The target was an N-acetyltransferase domain-containing protein from Maritalea.

Target sequence: MSFVVTFEIRRALVEDKPDIKGILLSTFTHTWKPQLNERGLAKAAHFEQRVDDYLDQYCSHIFVAAEGGKTIRMVHWFGDFVAALHVSQEAQGRGVGSALLCYAENEIRQAHDKVRLETDTFNTQSRAFYKKHGFEEIKQYPDEEWDSGLTTILLRKRLS

The starting binder, a 90-residue minibinder, had this sequence: MSEKDRKKLKKAKKILEKAAEKLYKEKGESKEEYERKKKKIDKIFKELMKKPSMEGFSLEKVAEEVGFSDSVAIKVEKIYRSGDGIIDLN

Predicted structure:
Amino acid sequence: MSFVVTFEIRRALVEDKPDIKGILLSTFTHTWKPQLNERGLAKAAHFEQRVDDYLDQYCSHIFVAAEGGKTIRMVHWFGDFVAALHVSQEAQGRGVGSALLCYAENEIRQAHDKVRLETDTFNTQSRAFYKKHGFEEIKQYPDEEWDSGLTTILLRKRLS
Amino acid sequence: MSEKDRKKLKKAKKILEKAAEKLYKEKGESKEEYERKKKKIDKIFKELMKKPSMEGFSLEKVAEEVGFSDSVAIKVEKIYRSGDGIIDLN
């Protein structure tokens, strides 16, 4: 491939925060905000402040894919659970999201025999991405706790 | 148990207490069930504070033991590990 660009996967640094914030704000605005009901929008009030607070607390737990000095994607996991992996705007065929998922899975397998994550029923691109990577959709439940109007899907992949 | 671990357990306990309160005040759960959850939370965390460490601790499993639904158990674990809100957009 004559245009393959090398990206680096590494732990996030404080100087990555502005780029990570941009990824999170863009993903929210373009993917999730249009799907939220009135209650979900009310909960998303002050989303930018919540992103700032999140990065202040968890930046050292985030891994990034960096290209030419710019963070282009991020992943965050804890235990056997992938909490954030933003794939909805990934250019098809670049493999950045796949590489981050693989990195997270390799770290998780050191102590766990499975990976779990959640997405929403509306997000057909994410569901296809995870199915391609061997995840199984195991149950659905409404977001009753936050009344967003979304239906959540729990996915699992066995690692051994 | 270290003071850092005690602070982490207190944070986890508070997250469950807020979840129980929300179910009662906002989601129509009975006062009787709310009081049952509060007692169970107090008992479990009292026992956890006696342990030498937090090895093997899972707020998700504690929430299940208290009687929270699967979705609430996952949510409280996510809040505990990665904060409240919509940051977990996959």

The site on the target included a strand surface bearing Phe78, Phe81 and Tyr141, charged residues such as Arg116, Glu118 and Lys139, and a helical region around Phe47 and Tyr58. The binder laid its fourth helix across the strands and extended its C-terminal tail toward the target's helices. All structures and binding effects described here were computed, not measured. Each step made one or more replacements in the baseline, the best design up to that point.

The first step, R81Q in the fourth helix, raised predicted affinity. The arginine had only packed against the target's Phe78. Glutamine kept that contact, added the target's Gly79 and Phe81, and hydrogen-bonded to both the backbone and side chain of its Asp80. A neutral amide can donate and accept hydrogen bonds, which probably suited this polar turn. The binder also shifted, bringing its Glu60 and Glu64 into salt bridges with the target's Lys139. This design became the baseline.

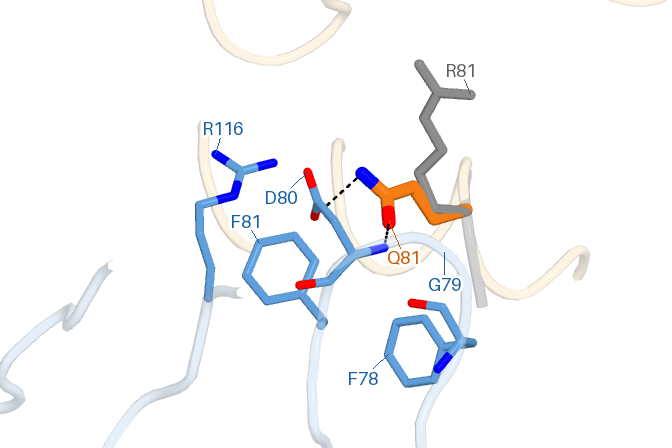
R81Q near the target's Phe78, Gly79, Asp80 and Phe81, with the old binder superposed on the new pose; the old side chain is gray, the new one orange and target residues blue. Here and below, any dashes link polar atoms that lie close in one sampled model; the text follows the consensus of the predictions, so the two can differ.

With Q81L/D88R, predicted affinity fell. Leucine touched only the target's Phe78, giving up the hydrogen bonds to Asp80. In the tail, arginine replaced an aspartate that lay near the like-charged Glu118 of the target, and formed salt bridges with Glu118 and Asp120. Even with this better charge match, the pair was a net loss.

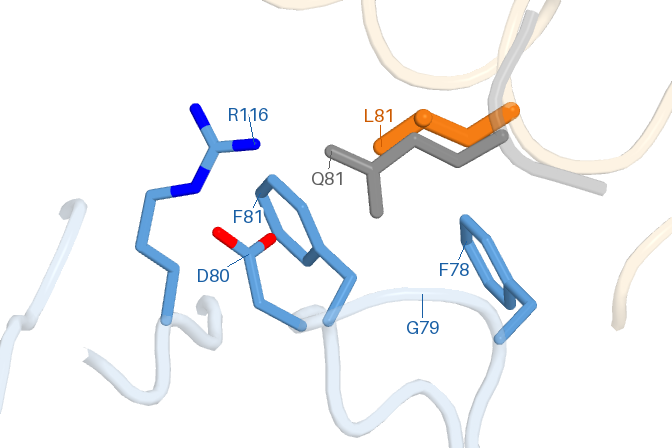
Q81L beside the target's Phe78, Asp80 and Phe81.

The tail replacement I86V left predicted affinity about the same. Isoleucine had packed on the target's Phe78, whereas valine, one carbon smaller, only grazed its Tyr58. The lost packing seemed to matter little, and the baseline was retained.

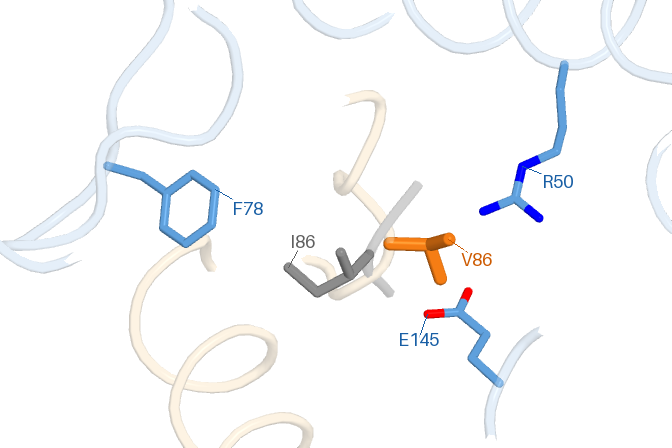
I86V with the target's Arg50, Phe78 and Glu145.

Predicted affinity fell after S71I, in the fourth helix. Serine had fitted against the target's Tyr141 and Glu144; isoleucine met Tyr141 and Lys139 instead. The pose shifted, and the binder's Glu60 and Glu64 lost their salt bridges to Lys139. The branched side chain may have been too bulky for this close approach.

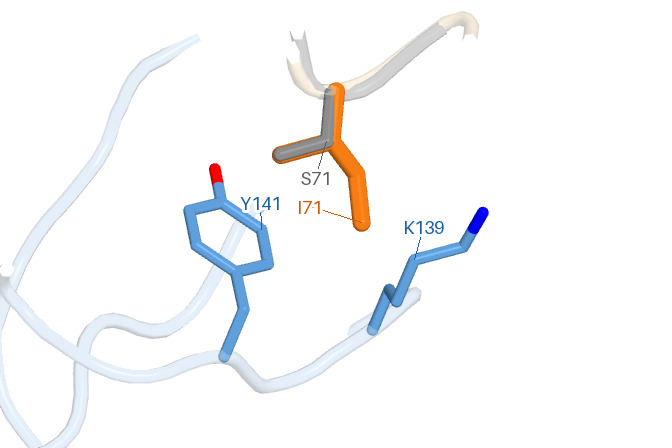
S71I near the target's Lys139 and Tyr141, with the old binder superposed on the new pose.

Tested alone, Q81L lowered predicted affinity. Leucine again kept only the contact with the target's Phe78, and the backbone of the binder's Gly85 lost its hydrogen bond to the target's Tyr58. This step isolated the cost of replacing glutamine: a hydrocarbon side chain could not supply the hydrogen bonds to the target's Asp80, and extra hydrophobicity apparently did not compensate.

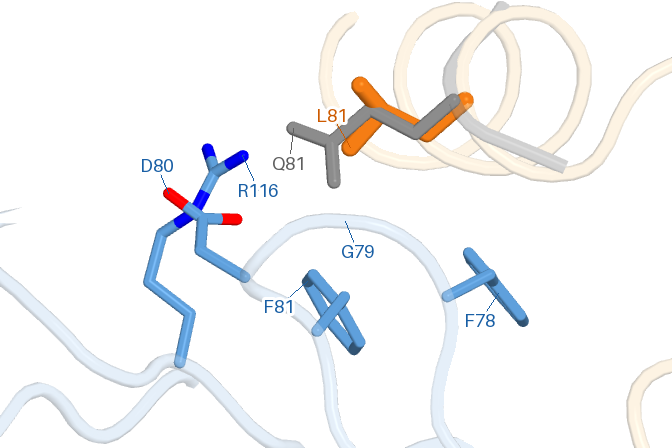
Q81L with the target's Phe78, Gly79, Asp80 and Phe81.

The pair K27Y/E64W also brought a fall in predicted affinity. Tyrosine, in a binder loop, removed a positive charge near the target's Lys43 and hydrogen-bonded to the backbone of its Glu144. Tryptophan, in the third helix, gave up the salt bridge to the target's Lys139 and found no lasting partner. The pose moved and the binder's Glu60 also lost Lys139, but neither replacement could be singled out as the cause.

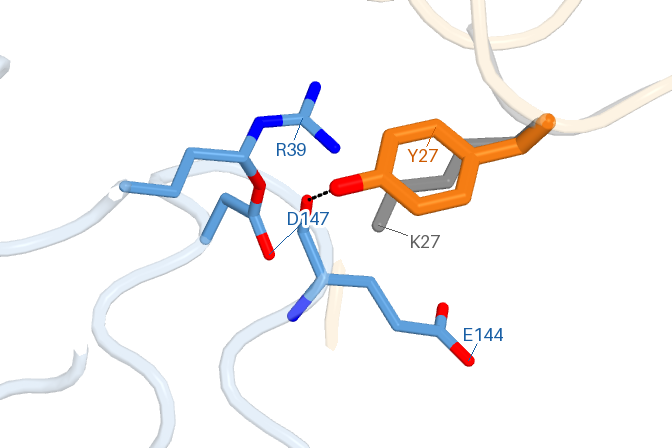
K27Y near the target's Arg39, Glu144 and Asp147, with the old binder superposed on the new pose.

With I74E/K78L, predicted affinity fell sharply, and the binder could no longer be placed reliably. Both positions lay on the binding face of the fourth helix. Ile74 had rested on the target's Phe81, Tyr141 and Leu154, while Lys78 had lain along its Phe78 and Phe81 and ended in a salt bridge with its Glu118. Putting a carboxylate on a hydrophobic patch and removing a well-paired charge were both plausible causes.

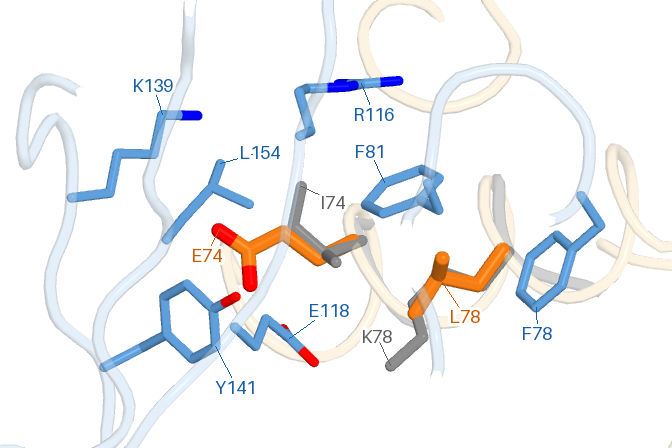
I74E/K78L, superposed on the earlier pose, among the target's Phe78, Phe81, Glu118, Tyr141 and Leu154.

L89I, near the end of the tail, made little difference to predicted affinity. Leucine had packed on the target's Leu24, Phe47 and Tyr54. Its isomer kept Leu24 and Tyr54 and exchanged Phe47 for Val51, trading one hydrophobic fit for a similar one.

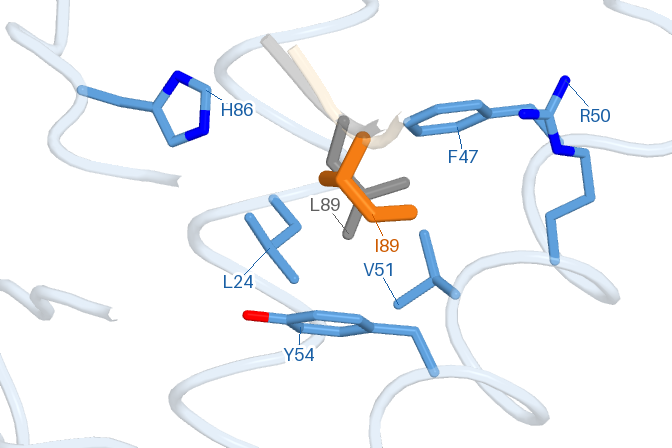
L89I among the target's Leu24, Phe47, Val51 and Tyr54.

Predicted affinity also held roughly steady with L89Y, although the larger tyrosine made no consistent contact with the target. Since leucine's packing could be lost at so little cost, this position probably contributed only modestly. Neither replacement of the binder's Leu89 was carried forward.

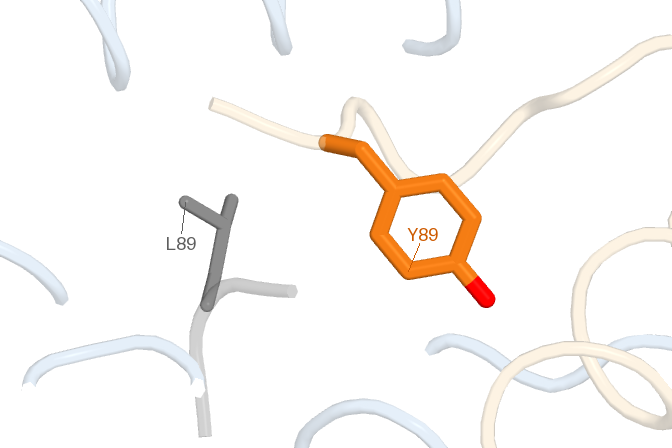
L89Y, with the old binder superposed on the new pose and no target residue near enough to be drawn.

The next step, Q81E/G85F, lowered predicted affinity. Phenylalanine in the tail packed against the target's Phe47, Arg50, Val51 and Tyr54, in place of glycine's backbone hydrogen bond to Tyr58. Glutamate touched only the target's Phe78; it lacked glutamine's donor group and would be expected to repel the target's Asp80. The pose also shifted, breaking the salt bridges from the third helix to the target's Lys139, so the loss could not be assigned to either replacement alone.

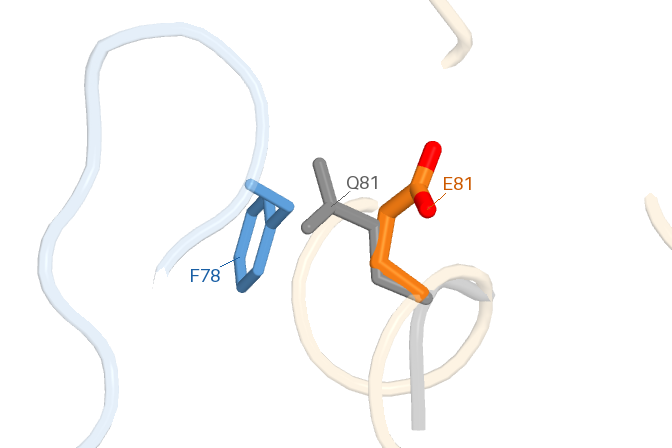
Q81E beside the target's Phe78, with the old binder superposed on the new pose.

Predicted affinity fell with D70I/D84E. In the fourth helix, isoleucine preserved packing on the target's Tyr141 but could not form aspartate's salt bridge to Lys139. In the tail, glutamate exchanged a hydrogen bond to the target's Gln57 for packing on Tyr58. The binder moved and lost other tail contacts, leaving several possible explanations.

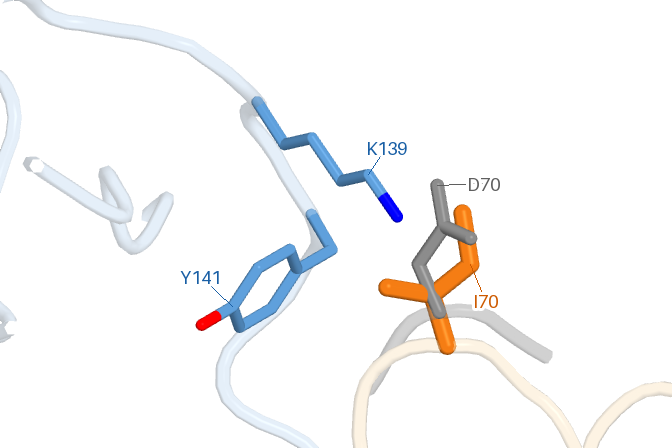
D70I beside the target's Lys139 and Tyr141.

E60D, in the third helix, left predicted affinity essentially level. Glutamate had paired with both Arg116 and Lys139 of the target, and the shorter aspartate reached only Arg116. That link to Lys139 appeared dispensable, perhaps because other binder carboxylates lay beside the lysine. The baseline kept glutamate.

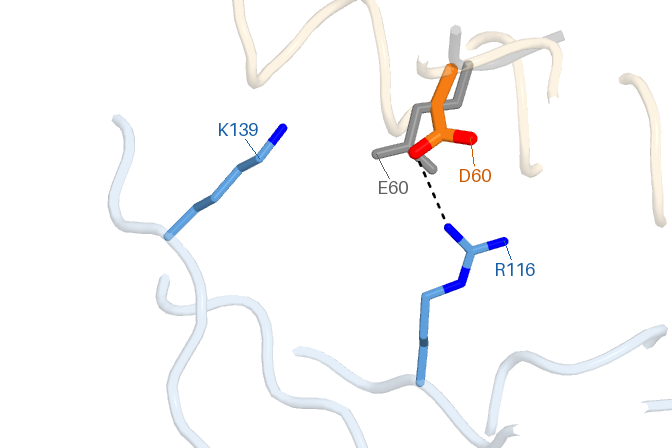
E60D with the target's Arg116 and Lys139.

A large fall in predicted affinity followed E64A/E77K. Alanine removed a salt bridge to the target's Lys139. In the fourth helix, Glu77 had packed on the target's Phe81; lysine instead paired with its Asp80 but came close to its positive Arg116. The binder's Glu60 lost Lys139 as well. Removing negative charge and adding positive charge beside these basic target residues may together have caused the fall.

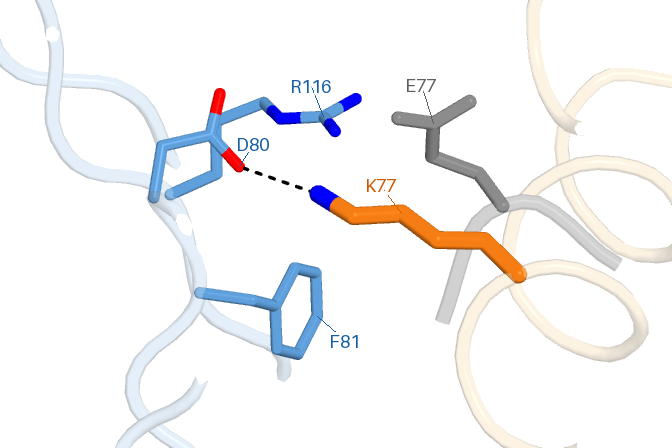
E77K among the target's Asp80, Phe81 and Arg116.

With K75R/I86V, predicted affinity rose. Arginine in the fourth helix kept lysine's salt bridge to the target's Glu145 and also packed against that residue, as its broad guanidinium group allows. Valine now nestled against the target's Tyr58, His76 and Phe78. Because I86V alone had been neutral, the gain probably came from arginine or from the combination. Both replacements entered the baseline.

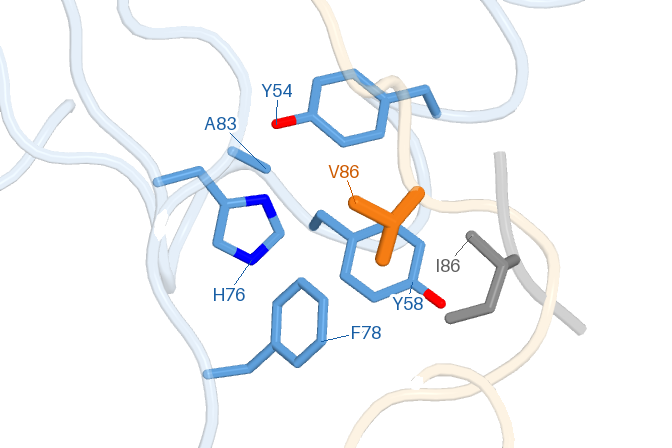
I86V among the target's Tyr54, Tyr58, His76 and Phe78, with the old binder superposed on the new pose.

S82G, just beyond the fourth helix, raised predicted affinity again. Glycine gave up serine's packing on the target's Phe78 but kept the backbone hydrogen bond to its Tyr58. The backbone of the binder's Asp84 now bonded to Tyr58 too, and its Val86 reached the target's Tyr54. Glycine permits backbone angles unfavorable to other residues, which may have let the tail settle more closely. This design became the baseline.

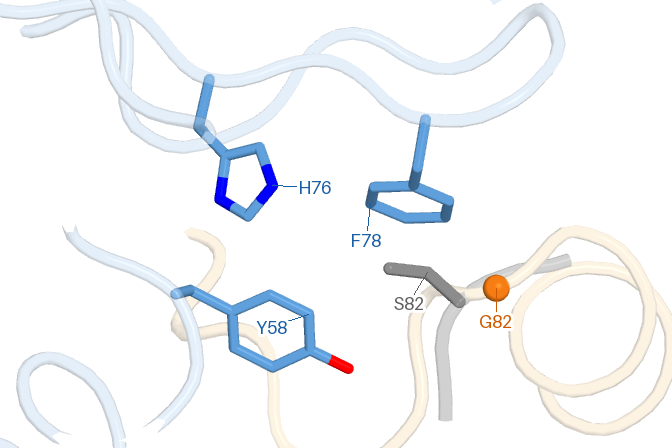
S82G near the target's Tyr58, His76 and Phe78.

Predicted affinity scarcely moved with D84E. This tail residue now held the target's Tyr58 through its backbone, and lengthening the side chain left that hydrogen bond intact.

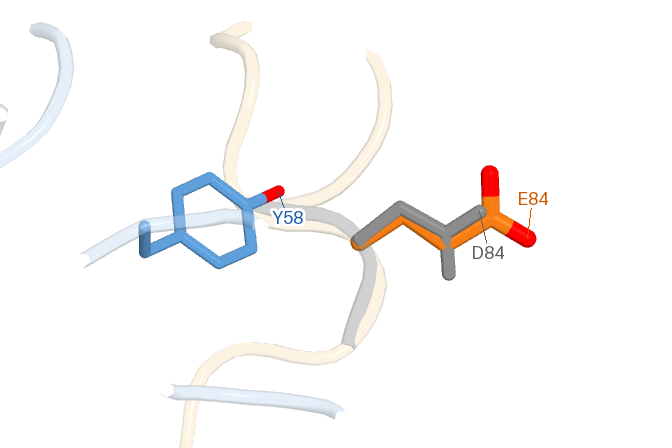
D84E beside the target's Tyr58.

D84N likewise had no clear effect on predicted affinity. The backbone bond to the target's Tyr58 survived removal of the charge, suggesting that the main chain mattered more here than the choice of polar side chain. Aspartate was retained.

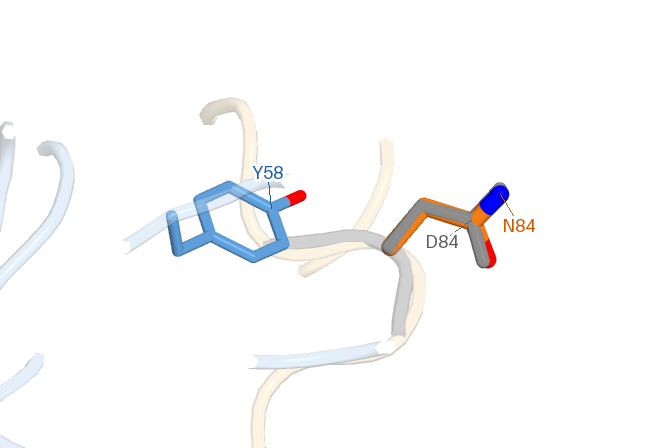
D84N beside the target's Tyr58.

After E64D, predicted affinity was about unchanged, although the shorter side chain lost its salt bridge to the target's Lys139. Loss of that bridge alone therefore seemed insufficient to explain the falls seen with K27Y/E64W and E64A/E77K. The baseline stood.

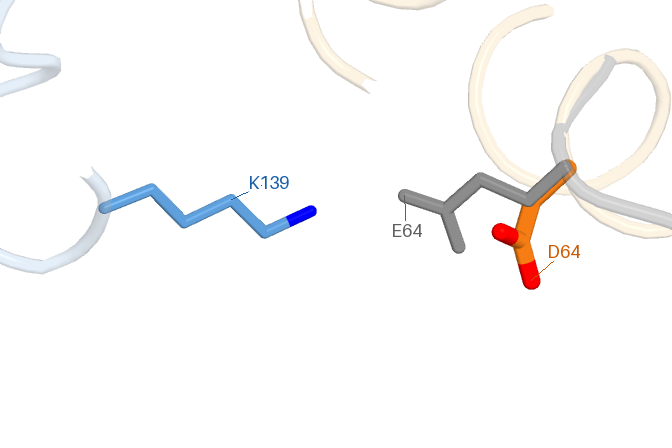
E64D near the target's Lys139.

The best design carried K75R/R81Q/S82G/I86V. Its predicted affinity was far higher than that of the starting binder, and its interface was modelled with confidence.

Final sequence: MSEKDRKKLKKAKKILEKAAEKLYKEKGESKEEYERKKKKIDKIFKELMKKPSMEGFSLEKVAEEVGFSDSVAIRVEKIYQGGDGVIDLN

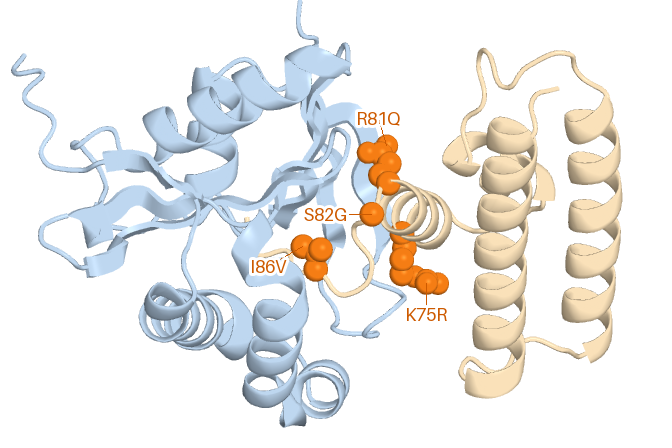
The final complex, with the target in pale blue, the binder in pale orange and side chains that differ from the start as orange spheres.

Overall, the predictions favored a fourth helix matched closely to the target's strands. On the binder, that meant hydrophobic Ile74 against the target's Phe81, Tyr141 and Leu154; a long, positive Lys78 reaching across the aromatic rings to the target's Glu118; a small residue at position 71; and a neutral amide at position 81 for the target's Asp80. They also favored acidic binder residues at 60, 64, 70 and 77, facing the target's Arg116 and Lys139, although 60 and 64 each tolerated shortening. Arginine at 75, facing the target's Glu145, was favored together with valine at 86.

In the tail, the predictions favored glycine at 82, backbone hydrogen bonds to the target's Tyr58, and aliphatic packing against its Tyr54 and nearby rings, while positions 84 and 89 allowed some variety. They disfavored bulk at 71, leucine at 81, and combinations that put charge on the hydrophobic patch or stripped acidic residues from beside the target's basic ones. A new salt bridge or added packing did not raise predicted affinity when it came at the expense of these features.